# Designing a nanobody against a phage XkdN-like protein

The target is a phage XkdN-like protein from Bacillota, possibly a single domain of it: MAKQATLADIIAKRKQGKMDKLQVKSYYSETLDMGIEIRKIPLGQYMDIVENLEEENSINGMNKLIYECCPLFREDAKEAMEVYEVAEPTDLPSAVLEDQLNEMKDIVEIINSFYGIDKIDSEIKN

The starting nanobody, numbered sequentially along its chain like the target: QVQLQESGGGLVQPGGSLRLSCAASGRNLNIPLMSWFRQAPGKEREFVAVANRALGETFYADSVQGRFTVSRDDAKNTVYLQMNSLKPEDTAVYYCAILVPISEPLPRAYWGQGTQVTVSA

Predicted structure:
């Protein structure tokens, strides 16, 4: 039985590759005057981070997610912790970004796009 | 509050089949991603399958491709995992997991309590 290739088959294979593939995007931070590299993490790790969020802790959730997805905050974290006077490395993103919540939210929206969860779905639900 | 109700686990012989279900109850929610993970003793939790509405597709770990089928019934907010040709290495606690875009900027992840699947002669 010969398999016939269709455009739908080609699209499905591309979508499968997208779900499993390491993805990288970039965000330009005006606070830092530099680009920040953002990398996709495994789905299970993402879910673990967002599982324990409570509304009063959403900044902590954003911090953890940005820390894990953005190598900038993970590289030399011990030195950065001393400079920015934070007790946990996962507090580095908000400290380094000078508590600019708009930038933190922008980065998180890019991270969410890796999993097909974007701002449009949230707004439509409301 | 979203609550997950899992069922269908149990003891089965190699080559057998089981069907897991997981229903999300609560307010009527848009659930873009419904998935299954598993954790064997002494191992890290690993991805098994996902039914992603936004991508319109199902995806599987290589270890279960061709033997397991994930499906969802969005009217009931339920995800299923049909497990065929079961092997002893499929023995694990199986967890359903969903993402719900309840709040910005982060969705909420909910995990089931897990259901034991044991494949043993």
């Amino acid at each position: 039985m010969a398999k016939q290739a269709t455009l739908a088959d080609i699209i499905a294979k591309r979508k499968q590759g997208k779900m499993d593939k390491l993805q990288v995007k970039s965000y330009y931070s005006e606070t830092l005057d530099m680009g920040i590299e953002i990398r996709k993490i495994p789905l299970g790790q993402y879910m673990d981070i967002v599982e324990n969020l409570e509304e009063e802790n959403s900044i902590n959730g954003m911090n953890k997610l940005i820390y894990e997805c953005c190598p900038l905050f993970r590289e030399d974290a011990k030195e950065a912790m001393e400079v920015y006077e934070v007790a946990e490395p996962t507090d580095l993103p908000s400290a380094v970004l000078e508590d600019q919540l708009n930038e933190m939210k922008d980065i998180v929206e890019i991270i969410n796009s890796f999993y097909g969860i974007d701002k449009i779905d949230s707004e439509i639900k409301n | 509050q979203v609550q997950l109700q899992e069922s269908g686990g149990g003891l089965v012989q190699p080559g057998g089949s089981l069907r897991l279900s997981c229903a999300a109850s609560g307010r009527n929610l848009n659930i873009p991603l419904m998935s299954w993970f598993r954790q064997a003793p002494g191992k890290e939790r690993e991805f098994v399958a996902v039914a992603n509405r936004a991508l319109g597709e199902t995806f599987y770990a290589d270890s279960v491709q061709g033997r397991f089928t994930v499906s969802r019934d969005d009217a009931k907010n339920t995800v299923y995992l049909q497990m065929n040709s079961l092997k002893p290495e499929d023995t694990a606690v199986y967890y359903c997991a969903i993402l719900v875009p309840i709040s910005e900027p982060l969705p909420r992840a909910y995990w089931g309590q897990g259901t034991q699947v044991t494949v043993s002669a």

All structures here, and all judgments of whether a change raises, lowers or preserves binding, come from computation rather than measurement.

## Round 1: A109D

Is A109D an upgrade over the starting design for binding? No, it is a predicted downgrade.

The binder's A109, in CDR3, rests against target M47 and E51. With aspartate there, the complex cannot be modelled reliably. A plausible reason is that the replacement puts a negative charge beside an acidic glutamate and a nonpolar methionine. The starting design remains the incumbent, the best so far.

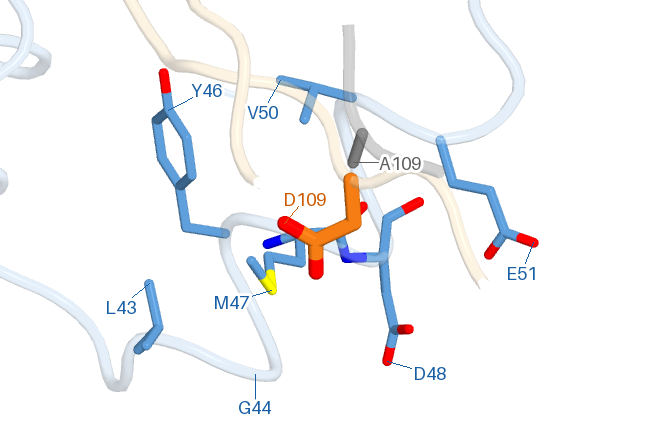
A109D is laid onto the earlier design's pose near target M47, D48 and E51, with the old side chain gray, the new one orange and target residues blue. These views use one predicted model apiece and draw its polar contacts as dashes; only those that persist from model to model count as bonds in the text.

## Round 2: L33K/P107G

Does L33K/P107G do anything to binding at all? Yes, it is predicted to weaken it severely.

The binder's L33, in CDR1, lies against target L43, while its P107, in CDR3, meets target Y46 and I117. The variant has no dependable placement on the target. Lysine brings charge to a nonpolar contact, and glycine removes a ring and loosens the backbone. Either could be responsible, and neither replacement is kept.

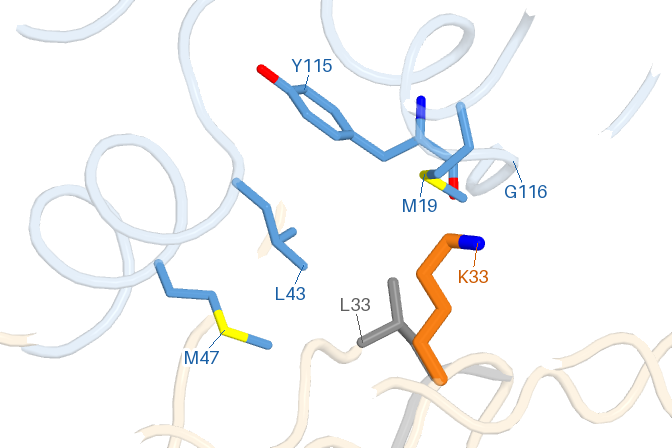
L33K is laid onto the earlier design's pose near target L43, M47 and Y115.

## Round 3: R53K

What happens to binding in the R53K variant? It likely goes up.

Neither arginine nor lysine at this CDR2 position touches the target consistently. The binder shifts, however, and its nearby L55 comes to rest on target G116. Since the positive charge is preserved, any benefit may come indirectly, through how the loop sits. The R53K variant becomes the incumbent.

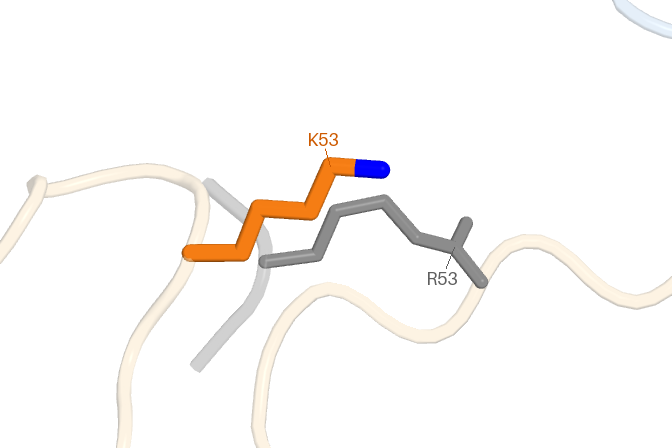
R53K is shown with no target residue close enough to be drawn.

## Round 4: A109H

Would A109H hurt how this binder sticks to the target? Yes, it is predicted to hurt.

In the incumbent, the binder's A109 touches target M47, V50 and E51. Histidine keeps M47 and E51 but loses V50, and the binder moves. Its framework F37 leaves target L43 and G44 for E51, and its R45 loses a salt bridge to target D48. New contacts, including binder P32 on target G116, apparently do not compensate. The ring may be too bulky for this spot, so alanine stays.

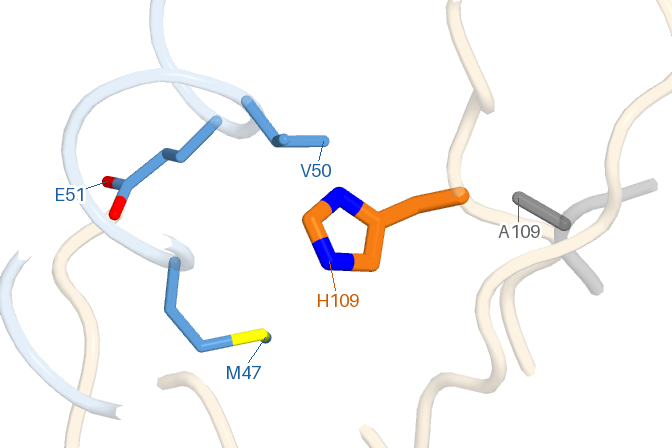
A109H is shown near target M47, V50 and E51, with the old binder laid onto the new pose.

## Round 5: S35N

Does S35N favour binding or disfavour it? The prediction disfavours it.

The binder's S35, in CDR1, only grazes target L43 and M47, as does asparagine. Elsewhere, binder R45 gains a salt bridge to target E51, but binder F37 loses target L43 and binder A109 loses target M47. A larger polar side chain may disturb the packing around this nonpolar patch. Serine is retained.

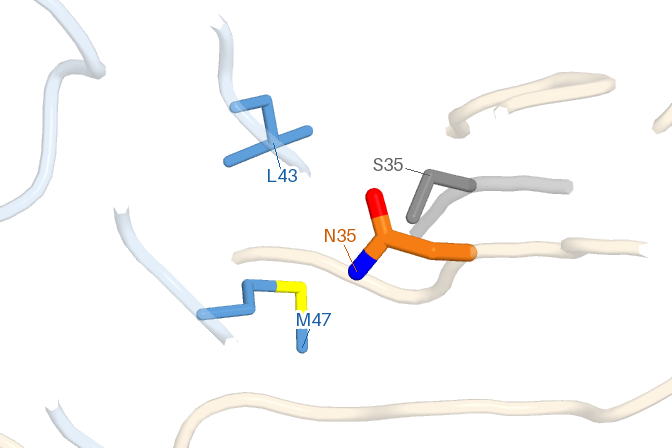
S35N is shown beside target L43 and M47.

## Round 6: N52D

Is N52D an upgrade over the incumbent for binding? No, it is predicted to be a large downgrade.

The binder's N52, in CDR2, forms a hydrogen bond with the backbone of target Y115. The aspartate variant yields no trustworthy model of the complex. The two side chains are similar in shape, but aspartate is charged and lacks the amide that can donate a hydrogen bond. If the partner is a backbone carbonyl, that would explain the loss. Asparagine stays.

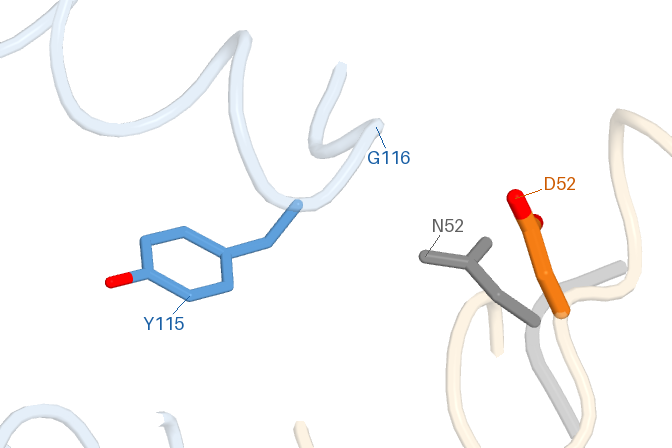
N52D is laid onto the earlier design's pose beside target Y115 and G116.

## Round 7: L106V

Does L106V do anything to binding at all? Not really, it is predicted to be about neutral.

The binder's L106, in CDR3, touches target L53 and G61, whereas valine meets target V50, M62 and L65. One set of largely nonpolar contacts replaces another, which suggests some freedom in side-chain size here. Binder P107 also loses target I117, and binder E104 approaches the similarly charged target D121. The incumbent keeps its leucine.

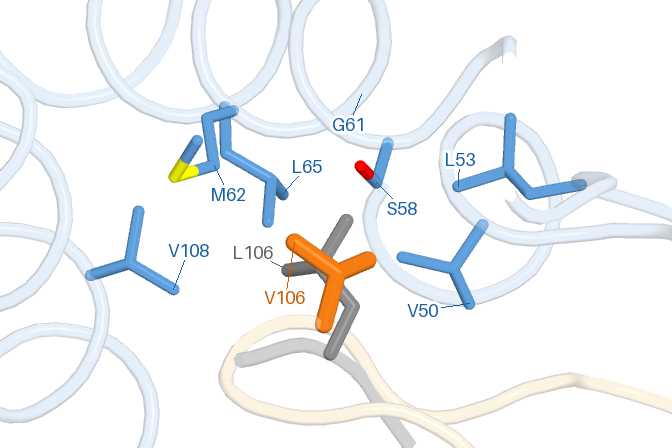
L106V is shown among target V50, L53, G61, M62 and L65.

## Round 8: L99I/A109R

What happens to binding in the L99I/A109R variant? It likely drops a long way.

Both positions are in CDR3. The binder's L99 lies on target Y46 and M47, and its A109 on target M47, V50 and E51. After the replacements, the binder's position is too uncertain to read contacts from. A long arginine is suspect, given the earlier results at 109, but isoleucine's branching near the backbone could also spoil the fit. The round cannot separate them, and both are discarded.

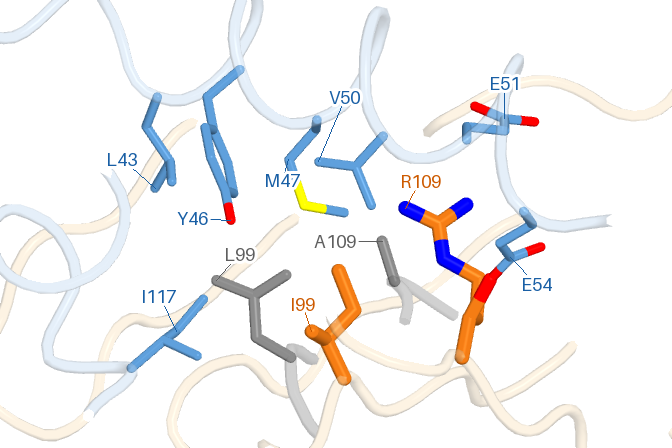
A109R and L99I are shown near target Y46, M47, V50 and E51.

## Round 9: L33G

Would L33G hurt how this binder sticks to the target? Yes, it is expected to hurt.

Glycine gives up the contact between the binder's L33 and target L43. Binder N52 also loses its hydrogen bond to target Y115, while binder L55 and A109 lose target G116 and M47, respectively. Binder I102 does reach target I124. The scattered losses suggest that this CDR1 leucine helps seat the other loops, and it stays.

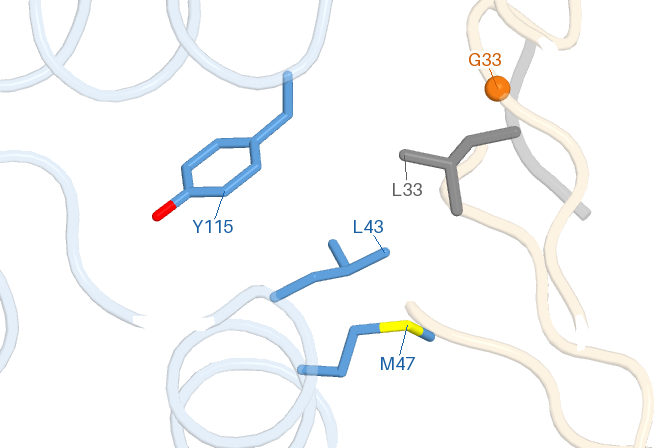
L33G is shown near target L43, M47 and Y115.

## Round 10: A54V/P101R

Does A54V/P101R favour binding or disfavour it? It favours it strongly, according to the prediction.

In CDR2, the binder's A54 touches target G116, whereas valine meets target D121. In CDR3, P101 only brushes target S122, whereas arginine packs against it and forms a hydrogen bond with the backbone of target I117. Binder L33 also gains target I117, although binder L55 loses G116.

Larger side chains may engage this end of the target better, but neither replacement can be credited alone. Both join R53K in the new incumbent.

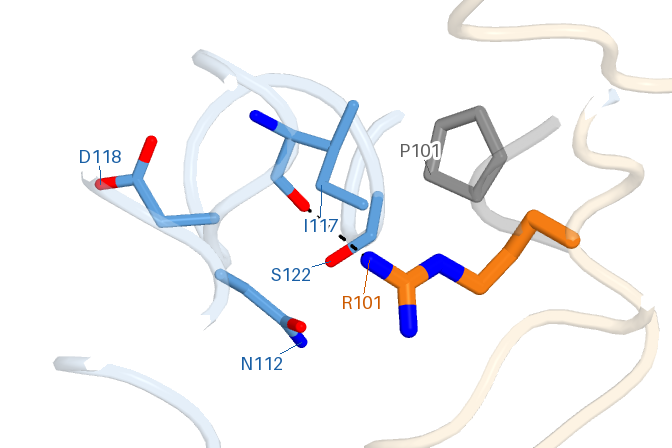
P101R is shown near target N112, I117, D118 and S122.

## Round 11: P105F

Is P105F an upgrade over the incumbent for binding? No, the modelling makes it a downgrade.

The binder's P105, in CDR3, sits on target M62, K105 and V108, with a backbone hydrogen bond to target N112. Phenylalanine preserves that bond but trades V108 for E109. Next door, binder L106 loses target G61 and M62, and binder L33 loses target I117. Despite gains elsewhere, such as binder P107 on target V50, the aromatic ring may crowd its neighbour out of place. Proline stays.

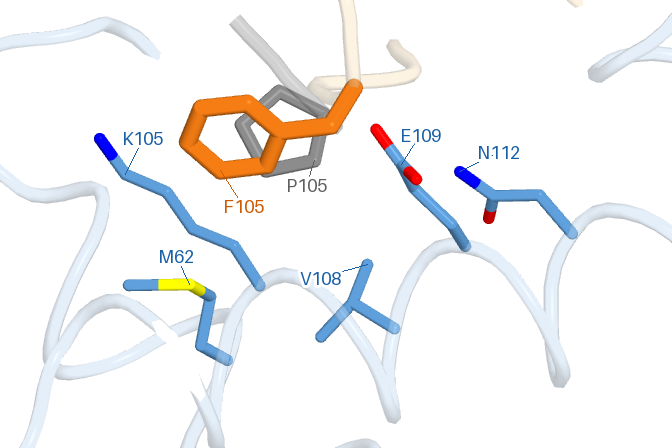
P105F is shown against target M62, K105, V108, E109 and N112.

## Round 12: P105L

Does P105L do anything to binding at all? Not really, the predicted effect is roughly neutral.

Leucine keeps proline's contacts with target M62, K105 and V108 and adds E109, though the backbone hydrogen bond to N112 disappears. Together with the phenylalanine result, this suggests that a moderate nonpolar side chain that fits against V108 matters more than that bond. The incumbent is unchanged.

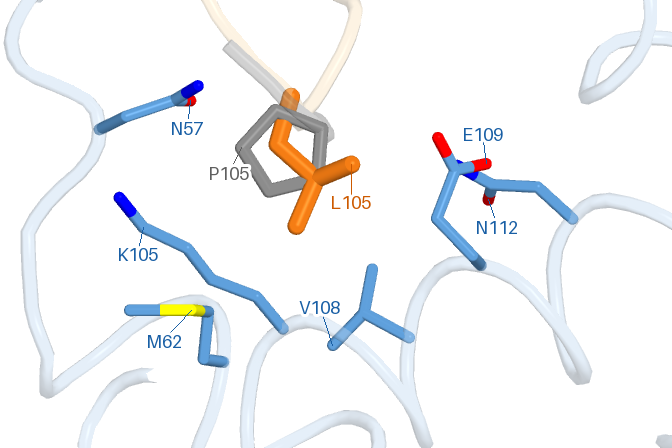
P105L is shown against target M62, K105, V108, E109 and N112.

## Round 13: A109M

What happens to binding in the A109M variant? It likely goes down.

The binder's A109 now touches target M47, V50 and E51 and shares a backbone-to-backbone hydrogen bond with that V50. Methionine keeps only the packing against M47 and V50, and the binder shifts. As with histidine, binder F37 moves from target L43 and G44 to E51. Binder R45 switches its salt bridge from target D48 to E51.

Because even a flexible, nonpolar replacement fares worse, size looks like the constraint. Alanine is kept.

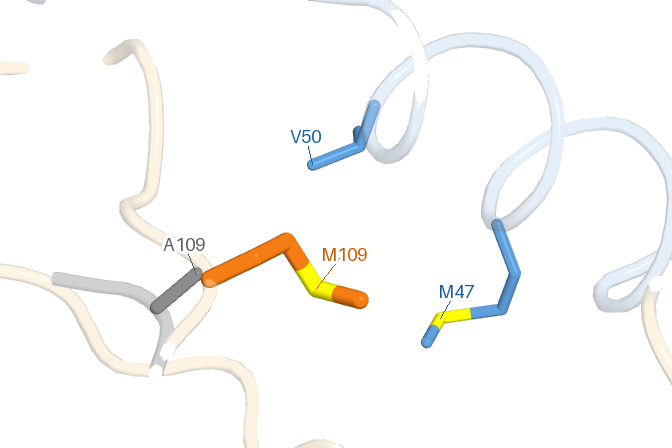
A109M is shown beside target M47 and V50, with the old binder laid onto the new pose.

## Round 14: P107Y

Would P107Y hurt how this binder sticks to the target? No, it should help, by this prediction.

In the incumbent, the binder's P107 touches target Y46. Tyrosine instead lies against target N112 and I117 and forms a hydrogen bond with the I117 backbone. A broad ring with a polar tip seems well suited to a spot offering both nonpolar surface and exposed backbone.

Binder L55 regains target G116, and binder I102 reaches target L53. There are costs: binder R101 loses its own bond to I117, binder F47 and P105 lose target L43 and M62, and binder E104 nears the similarly charged target E109. P107Y is carried forward.

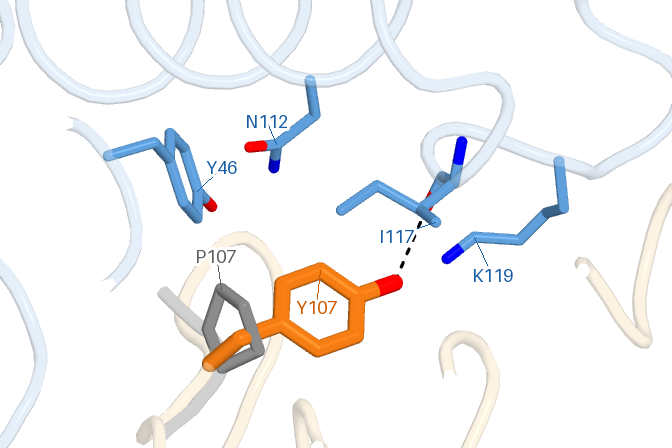
P107Y is shown near target Y46, N112, I117 and K119.

## Round 15: P32V/R101W

Does P32V/R101W favour binding or disfavour it? Neither, the prediction suggests.

The binder's P32, in CDR1, touches target I117, and valine adds I120. Binder R101 by now has no consistent partner, whereas tryptophan reaches target I120 and K125. Other contacts appear, including a hydrogen bond from binder S103 to target E55, while binder L99 loses target M47 and binder P105 loses target E109. Gains and losses may simply cancel, and the incumbent stands.

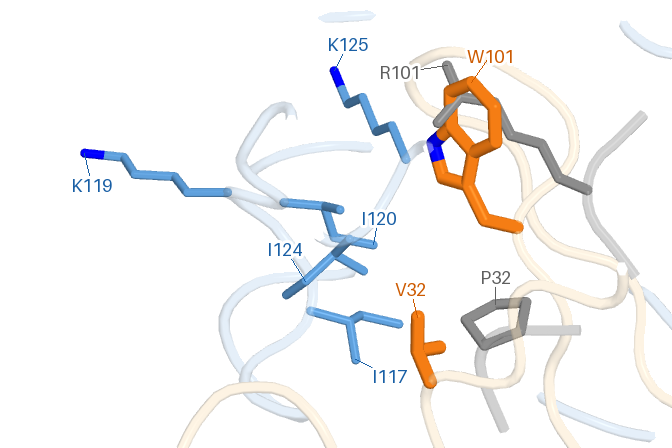
P32V and R101W are shown near target I117, I120 and K125.

## The resulting design

The best design overall carries R53K/A54V/P101R/P107Y. It is predicted to bind far better than the start, with a confidently modelled interface.

Its sequence is: QVQLQESGGGLVQPGGSLRLSCAASGRNLNIPLMSWFRQAPGKEREFVAVANKVLGETFYADSVQGRFTVSRDDAKNTVYLQMNSLKPEDTAVYYCAILVRISEPLYRAYWGQGTQVTVSA

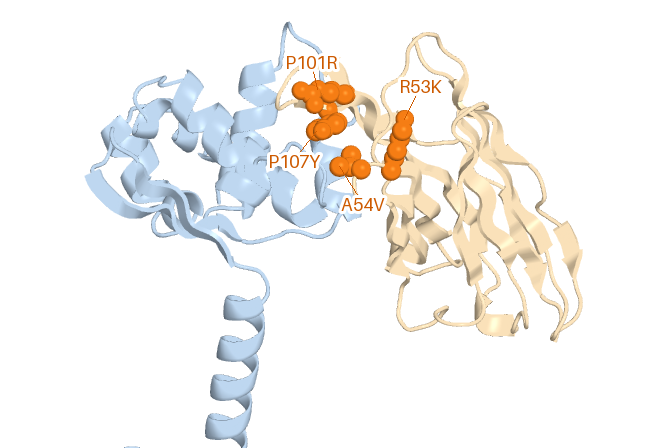
The final complex is shown with the target pale blue, the binder pale orange and the side chains that differ from the start as orange spheres.

## What this target wants from a binder

The predictions favour nonpolar cover over the target's helical L43, Y46 and M47, supplied by binder L33, F37, A97, L99 and W111. Binder R45 adds a salt bridge to target D48, and R108 one to target E54. Of these binder positions, only 33 is changed in isolation, and leucine beats glycine there.

Close to that patch, the predictions favour small residues: serine at binder position 35 and alanine at 109. Near target L53, M62 and V108, moderate nonpolar side chains suit CDR3, with proline or leucine at 105 and leucine or valine at 106.

Around target Y115, G116 and I117, they favour hydrogen bonds to the backbone, from asparagine at binder position 52 and tyrosine at 107. K53 helps without a steady contact, while V54 and R101 are supported only as a pair.

The predictions argue against aspartate at binder position 52, acidic or bulky residues at 109, asparagine at 35, phenylalanine at 105 and glycine at 33. They also disfavour the pairs L33K/P107G and L99I/A109R.